# Minibinder variants against a RimI-like ribosomal protein S18 acetylase

Target, ribosomal protein S18 acetylase RimI-like enzyme (Pseudomonadota): MAKDENRARAHVGGLHIAESPPGQAPAWSAHDRSFAVESELVLRLADGRLGYEVARVAPYVKTYADEGPQGASEAGEGEDDGHSFVAWLGGEPAGEVRLSRHWNGCASIDDLVVGQAFRRRGVARALVEHAIAWSRAQQLAGVVLETQSNNVAACTLYAACGFTLEGFDAGLYRALQPGTREVALFWYWREPR

Starting minibinder, the first reference: MIRYEELTAEQRERLRAYFIERVEALEAELEADDGSYDFLRAQYLMLLGNFRQFQKEVERSDR

Folding the sequences together gives this model.
């Protein structure tokens, strides 16, 4: 039982992650990609070190414009070096992570989504841990991702998985949507010494 | 997280202009800087790398 408990923990309560061939990945709705916002990360730079605090904001829901039917399909066609991994729970797709090689030698998490019905069940953590394992198997330098500063839940998850905040871009989201408070945050995972 | 395949053509052009403007600004700062080459150069290389990744993602989406 103790030996089997180690294997069961690796599968996160019957969760199974498998690579999806191009064109076979699940379609995720705008609802699946939305998230509640009640706080945001506020960056701090002290003594040359980048850090942050979490500050409350008036609650809202971040949503994304619906993607056109052609966009999702054609994005999959154009990603020869991209890999899609789907987490399955009870025969249903619970989430997906898309990975590629980044210009700096890391694995890049290019997309991470968990279906609304499957939130808070360890799916996102399992997908992030899968990305780390994939980076190791590919002998890459680490894992990098970009996310916005208003997604505190995601940032908290990355920190809990051993990522550190190493970069930001204050203008990136503003170029897409003038007036936004969102700051692009770049989180890194690297092998412990 | 930015999903480049969902950006409108206008948003892609805004982002392209943003990257070009940032690269030009950092190049100008590097020309003016007498003693901070390592920090500014690291920022410039990071920005160029991110711009190249953006271009790759947009090119895939435009096919």
């Amino acid at each position: 039982m103790a030996k089997d408990e180690n294997r069961a923990r690796a599968h996160v309560g019957g969760l199974h992650i498998a690579e999806s061939p191009p064109g076979q990945a699940p379609a995720w709705s705008a609802h699946d990609r939305s998230f509640a916002v009640e706080s945001e990360l506020v960056l701090r730079l002290a003594d040359g070190r980048l850090g942050y605090e979490v500050a409350r904001v008036a609650p809202y829901v971040k949503t994304y414009a619906d993607e056109g039917p052609q966009g999702a399909s054609e994005a999959g066609e154009g990603e020869d070096d991209g890999h899609s991994f789907v987490a399955w729970l009870g025969g249903e797709p619970a989430g997906e992570v898309r990975l590629s090689r980044h210009w700096n030698g890391c694995a890049s998490i290019d997309d991470l989504v968990v279906g609304q019905a499957f939130r808070r069940r360890g799916v996102a953590r399992a997908l992030v841990e899968h990305a780390i394992a994939w980076s190791r198997a590919q002998q890459l330098a680490g894992v990098v991702l970009e996310t916005q500063s208003n997604n505190v839940a995601a940032c908290t998850l990355y920190a809990a998985c051993g990522f550190t905040l190493e970069g930001f871009d204050a203008g990136l989201y503003r170029a897409l949507q003038p007036g936004t408070r969102e700051v692009a945050l770049f989180w890194y995972w690297r092998e412990p010494r | 997280m930015i999903r480049y395949e969902e950006l409108t053509a206008e948003q892609r052009e805004r982002l392209r202009a943003y990257f070009i403007e940032r690269v030009e600004a950092l190049e100008a700062e590097l020309e003016a800087d007498d003693g901070s080459y390592d920090f500014l150069r690291a920022q410039y290389l990071m920005l160029l790398g991110n711009f190249r990744q953006f271009q790759k993602e947009v090119e895939r989406s435009d096919r």

Every structure and every outcome on this page is computed from modelled interfaces; none has been measured at the bench.

## 1. F19->R

The F19->R swap, on the binder's first helix, leaves predicted binding about level with the reference, which stays in place. F19 rests against the target's L172, while R19 hardly reaches it. Elsewhere, binder L47 picks up the target's D169 and M1 loses D110 and E146. A plausible reading is that one greasy contact at L172 matters little to this interface.

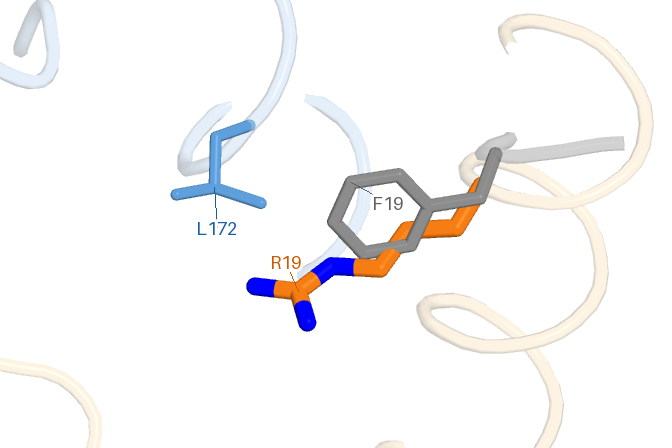
Close-up of F19->R beside the target's L172, with the old side chain in gray, the new one in orange and target residues in blue. Dashes in these pictures mark polar contacts in a single prediction; the text follows the consensus of the predictions, so the two can differ.

## 2. R3->Y/Y18->M/K56->E

This triple variant is predicted to bind far more weakly, so the reference stands. In the reference, R3 forms a salt bridge with the target's D111, Y18 hydrogen-bonds to D169 and covers G171, L172 and A175, and K56 pairs with D81. The variant has no reliable modelled placement, so its new contacts can't be read. The swaps remove two positive charges that face acids, which may hurt, but the loss can't be divided among the three.

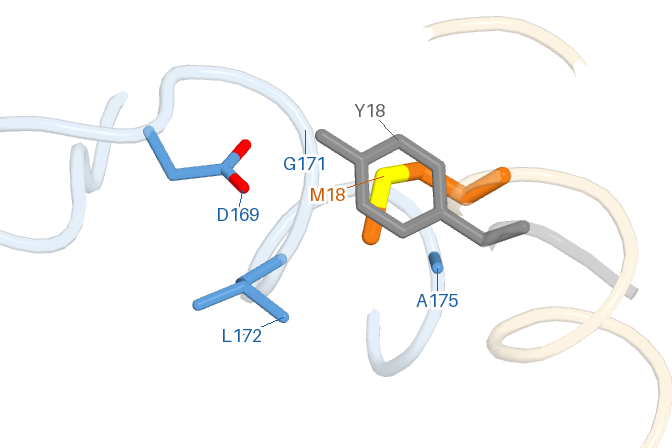
Close-up of Y18->M with the target's D169, G171, L172 and A175.

## 3. Y18->H

The Y18->H variant comes out ahead in the prediction and becomes the new reference. H18 keeps everything Y18 had: the hydrogen bond to the target's D169 and the contacts with G171, L172 and A175. Around it, R14 gains a hydrogen bond to the backbone of A175 and Q43 one to the backbone of E166, while M1 and F19 lose some contacts. Histidine is smaller than tyrosine yet still aromatic and polar, which may suit this spot, though its own contacts don't explain the gain.

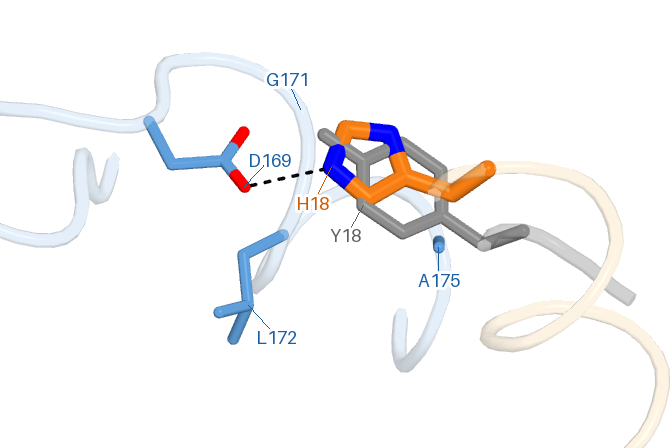
Close-up of Y18->H with the target's D169, G171, L172 and A175.

## 4. L47->I

Swapping L47 for isoleucine, on the second helix, is predicted to improve binding, and the variant is carried forward. L47 only grazes the target's D169; I47 sits firmly against it. At the binder's start, M1 regains D110 and its backbone now hydrogen-bonds to E146 instead of Q148, while I2 gives up its own backbone bond to E146. Both side chains are greasy and equal in size, so the likeliest difference is shape.

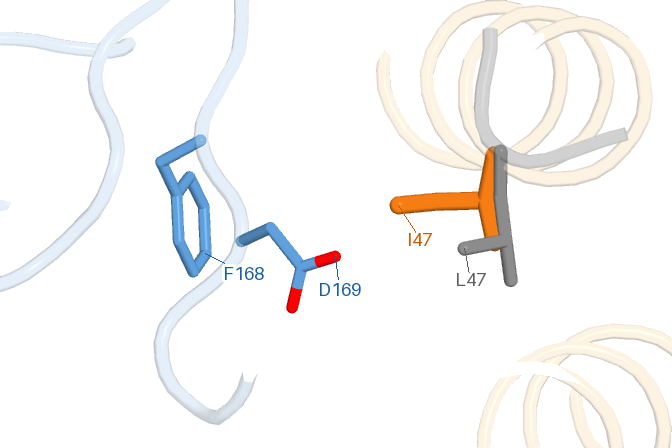
Close-up of L47->I with the target's F168 and D169.

## 5. N50->D

N50->D is predicted to impair binding severely, and the reference is kept. N50, on the second helix, hydrogen-bonds to the target's W103. D50 loses that bond and leans on F186 instead, while F39 lets go of G48 and M46 of F168. The swap puts a negative charge where a neutral amide sat, and that charge is probably unwelcome beside aromatic W103 and F186.

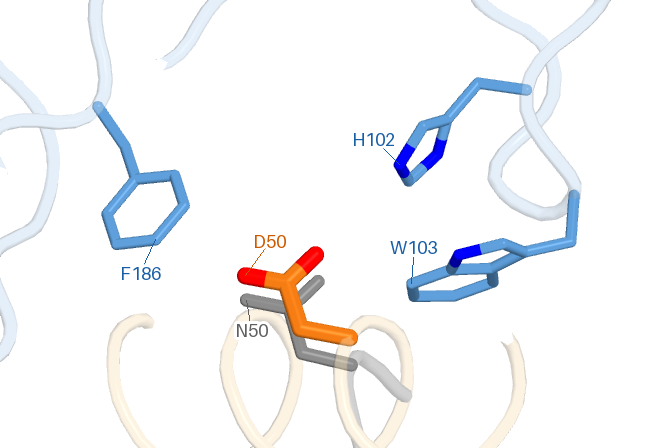
Close-up of N50->D with the target's H102, W103 and F186.

## 6. L15->F/Y37->R/F39->W

Together these swaps make no real difference to predicted binding, and the reference remains. F15 keeps the target's L172 and L176 and adds A175. R37 brushes G48, where Y37 had no steady contact. W39 holds L45 and G48 but gives up L50 and F168. R3 also gains P69, while M1 loses I109 and D111. Gains and losses may offset each other, but the individual effects stay hidden.

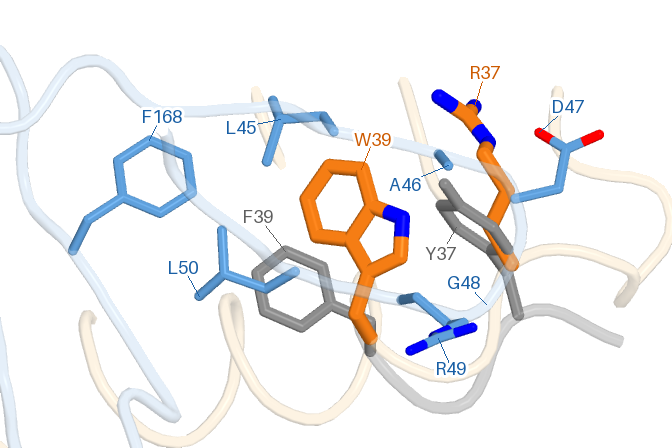
Close-up of Y37->R and F39->W with target residues L45 to L50 and F168.

## 7. H18->T

The H18->T variant falls behind in the prediction and is not carried forward. H18 hydrogen-bonds to the target's D169 and touches G171, L172 and A175; T18 keeps only G171. M1 and I2 also lose contacts, although L15 gains A175. Threonine is small and has no ring, so it probably can't fill the space that histidine covers.

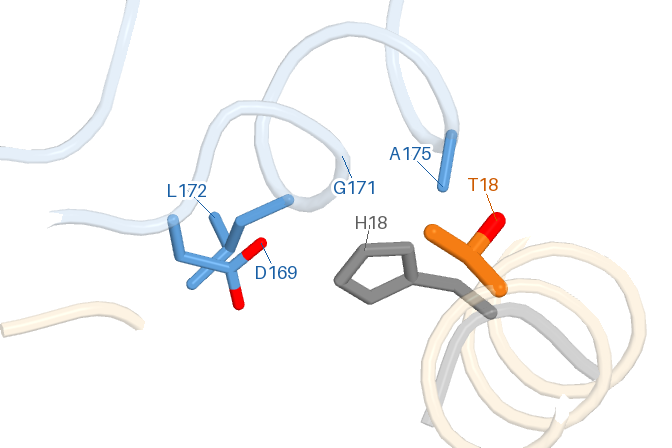
Close-up of H18->T with the target's D169, G171, L172 and A175.

## 8. I2->N/Y37->T/F39->K

With these three swaps, binding is predicted to be much weaker, and the reference stays. I2 nestles against the target's L172, Y173 and L176, whereas N2 only grazes D110. F39 covers L45, G48, L50 and F168, whereas K39 merely brushes G48 and R49. Residue 37 has no steady contact either way. Polar or charged side chains now face two largely greasy patches, a likely handicap, but the variant doesn't show which swap costs more.

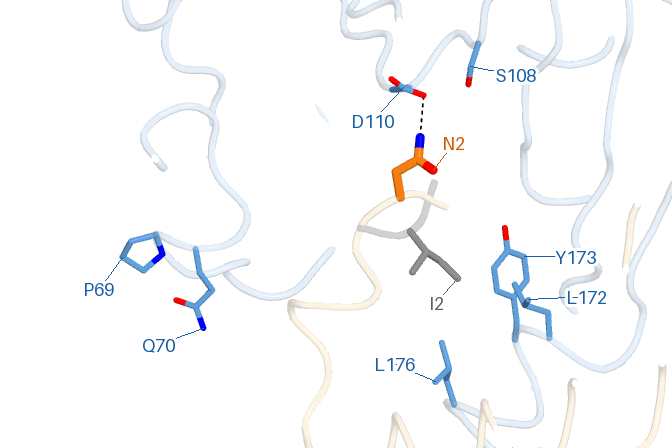
Close-up of I2->N with target residues including L172, Y173 and L176.

## 9. I47->Y

I47->Y lands far behind the reference in the prediction and is dropped. Y47 still sits against the target's D169 and even adds a hydrogen bond to it. Q11 also gains a hydrogen bond to the backbone of L176, while F39 loses G48. These contacts don't account for so large a drop; tyrosine's extra bulk is one possible cause.

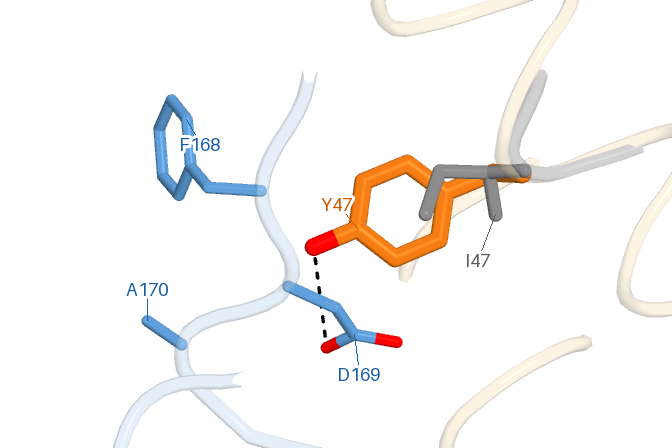
Close-up of I47->Y with the target's F168, D169 and A170.

## 10. R14->A

Cutting R14 back to alanine, on the first helix, changes predicted binding very little, and the reference is retained. R14 lies along the target's A175 and hydrogen-bonds to the backbone of L176. A14 scarcely meets A175 and has no such bond. F19 regains L172 in the variant. The arginine's contacts apparently add little here.

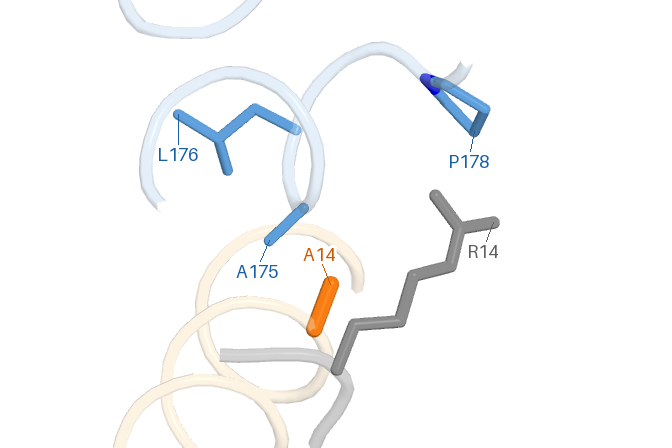
Close-up of R14->A with the target's A175, L176 and P178.

## 11. L7->A/Q11->P/R14->Y

This variant is predicted to bind far more weakly, and the reference holds. L7 and Q11 both touch the target's L176, and R14 reaches A175 and the backbone of L176. The variant's own placement is too uncertain to compare contacts. Proline disfavors helices, so P11 in the first helix is a suspect, but the swaps were never separated.

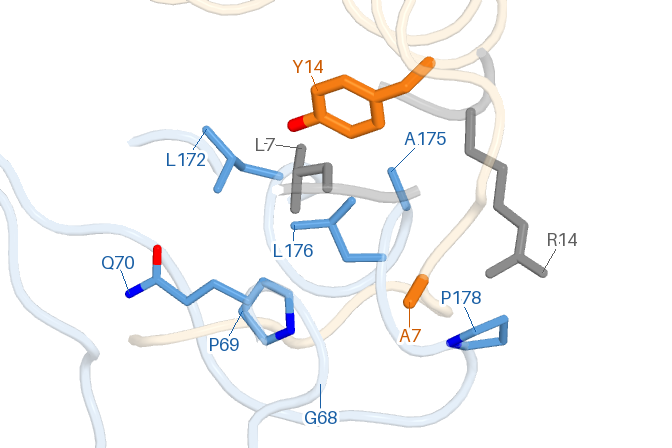
Close-up of L7->A and R14->Y, laid onto the earlier design's pose, with target residues including P69, A175 and L176.

## 12. E6->N

E6->N is predicted to bind about as well as the reference, which is kept. E6, in the binder's opening loop, only skims the target's Q70. N6 hydrogen-bonds to the backbone of G68 and sits against G68 and P69, while F39 loses G48. The extra contacts bring no predicted gain, perhaps because that loss offsets them.

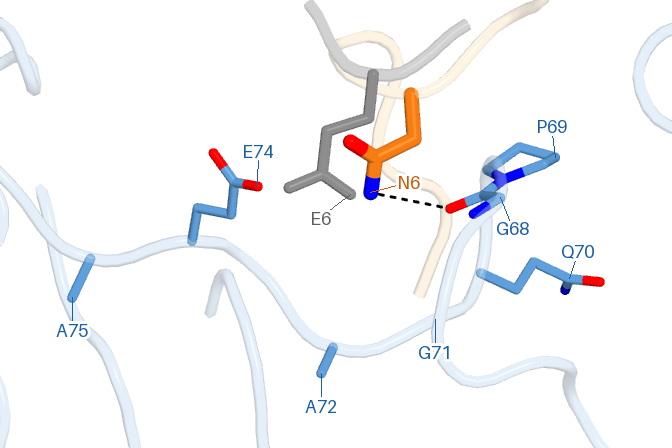
Close-up of E6->N with target residues G68 to A72, E74 and A75.

## 13. I2->K/Q11->N/G49->L

The combined swaps are predicted to impair binding greatly, and the reference is unchanged. I2 covers the target's L172, Y173 and L176, Q11 also touches L176, and G49 skims W103. No dependable placement emerges for the variant. A charged lysine is a poor match for I2's greasy surroundings, yet the other two swaps could also contribute.

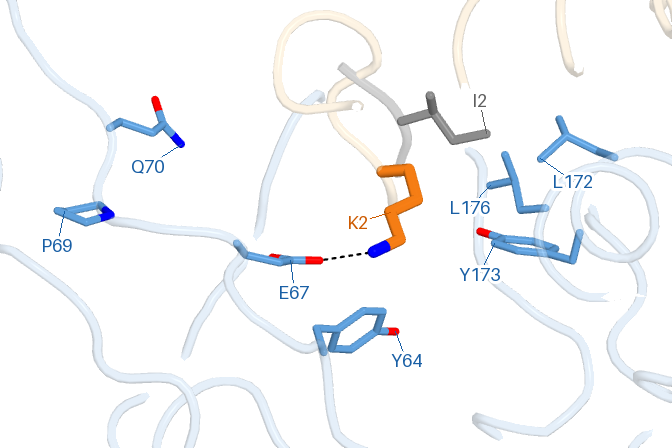
Close-up of I2->K with target residues including L172, Y173 and L176.

## 14. I47->K

Lysine at position 47 is predicted to weaken binding drastically, and the swap is not kept. I47 sits against the target's D169; K47 instead hydrogen-bonds to the backbone of F168. The whole pose shifts, and F39 loses G48 and L50. A long, charged side chain seems a poor stand-in for compact isoleucine, even with an acid nearby.

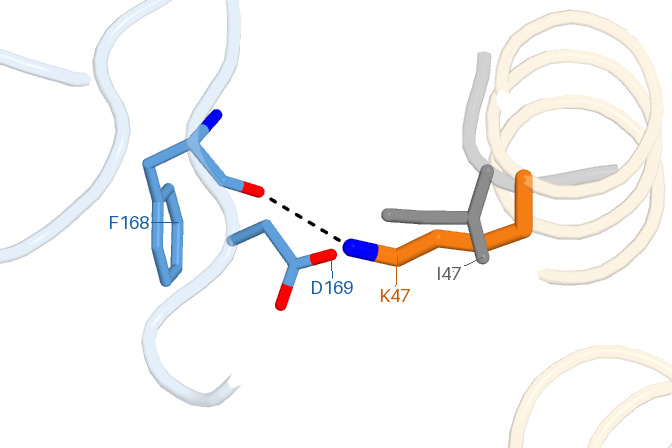
Close-up of I47->K with the target's F168 and D169.

## 15. G49->Q

The G49->Q variant comes out behind in the prediction, so the reference carries on. G49 lightly touches the target's W103, while Q49 rests on N104. The binder shifts in its pose, and F39 loses G48. Glycine has no side chain, so the added bulk may be what pushes the second helix out of place.

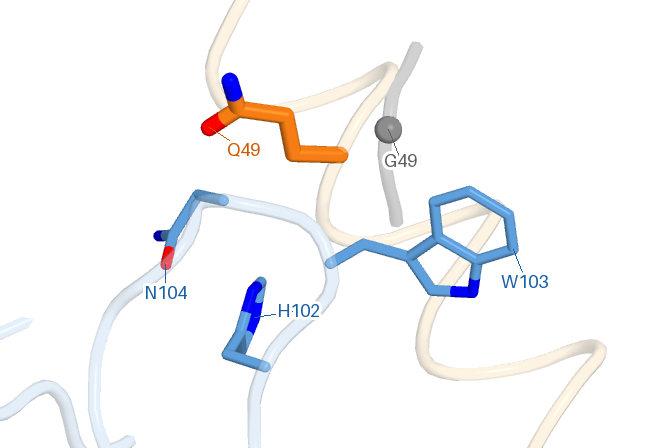
Close-up of G49->Q with the target's H102, W103 and N104.

## 16. E6->K

E6->K is predicted to bind more tightly and becomes the new reference. E6 barely meets Q70, but K6 sits against the target's P69 and forms a salt bridge with E77. Nearby, R3 gains contact with P69 and a hydrogen bond to the backbone of G71, while M1 loses its backbone bond to E146. Swapping a negative charge for a positive one beside an acidic stretch of the target is a likely reason.

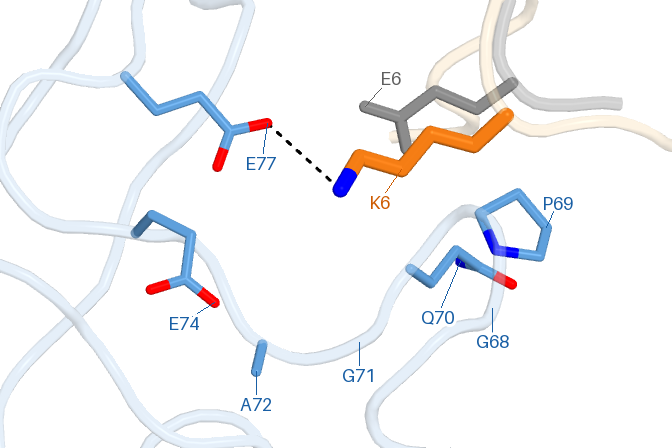
Close-up of E6->K with target residues including P69, Q70 and E77.

## 17. E5->R/R22->L/Q53->F

This triple variant moves ahead in the prediction and is carried forward as the reference. E5 sits near the target's E77, a like charge; R5 has no steady contact. L22 just reaches D169, where R22 touched nothing steadily. F53 keeps Q53's contact with W103. K6 also gains a hydrogen bond to the backbone of A72, and N50 reaches F186. Relief of repulsion at E77 may help, but no single swap can take the credit.

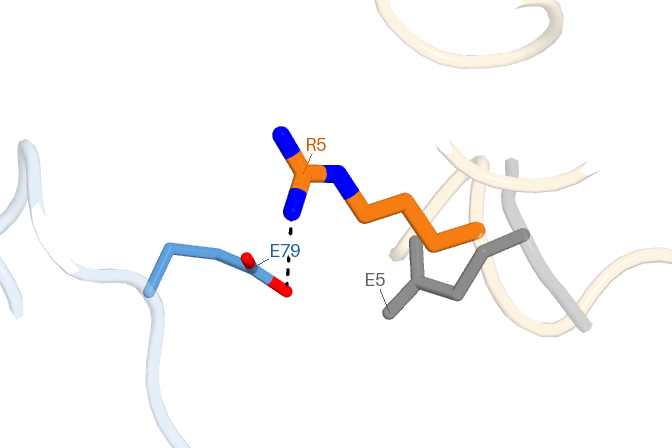
Close-up of E5->R with the target's E79.

## 18. I2->V

I2->V is predicted to bind about equally well, so the reference is not replaced. V2 keeps the target's Q70, Y173 and L176, gains P69 and loses L172. R14 regains its bond to the backbone of A175, but M1's backbone loses E146 and F19 loses L172. Valine is only slightly smaller than isoleucine and just as greasy, which fits the small effect.

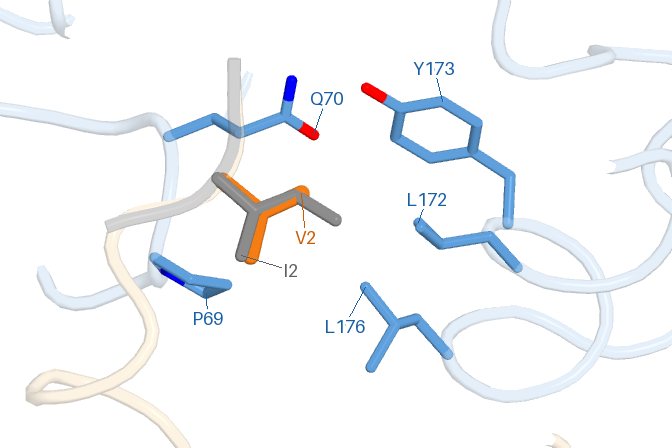
Close-up of I2->V with the target's P69, Q70, L172, Y173 and L176.

## Final design

The best design is the variant from section 17, carrying Y18->H, L47->I, E6->K and E5->R/R22->L/Q53->F. It is predicted to bind far more tightly than the starting design.

Final design: MIRYRKLTAEQRERLRAHFIELVEALEAELEADDGSYDFLRAQYLMILGNFRFFQKEVERSDR

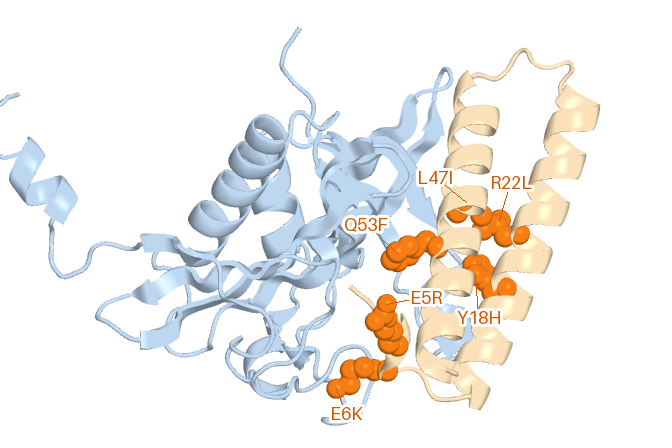
The whole final complex, target in pale blue and binder in pale orange, with side chains that differ from the start shown as orange spheres.

## What this target wants from a binder

The predictions favor a greasy side chain at position 2, facing the target's L172, Y173 and L176. Isoleucine and valine do equally well, while asparagine and lysine appear only in failing combinations. Position 18 favors a ring that can hydrogen-bond to D169: histidine beats tyrosine, and threonine falls short.

On the second helix, position 47 favors a compact aliphatic side chain, isoleucine over leucine; tyrosine and lysine both cost dearly. Position 50 favors neutral asparagine near W103 and F186, not aspartate. Position 49 is best left as glycine. Phenylalanine at 39 covers L45, L50 and F168; its swaps were tested only in combinations, so its own weight is uncertain.

The opening loop faces acidic residues, and lysine at position 6 suits them better than glutamate or asparagine. Arginine at 5 is promising but was never tested alone. Positions 14 and 19 tolerate change, at least to alanine and arginine respectively. Avoid acids near E77, bulk at 47 and 49, and, as a general caution, proline within the first helix.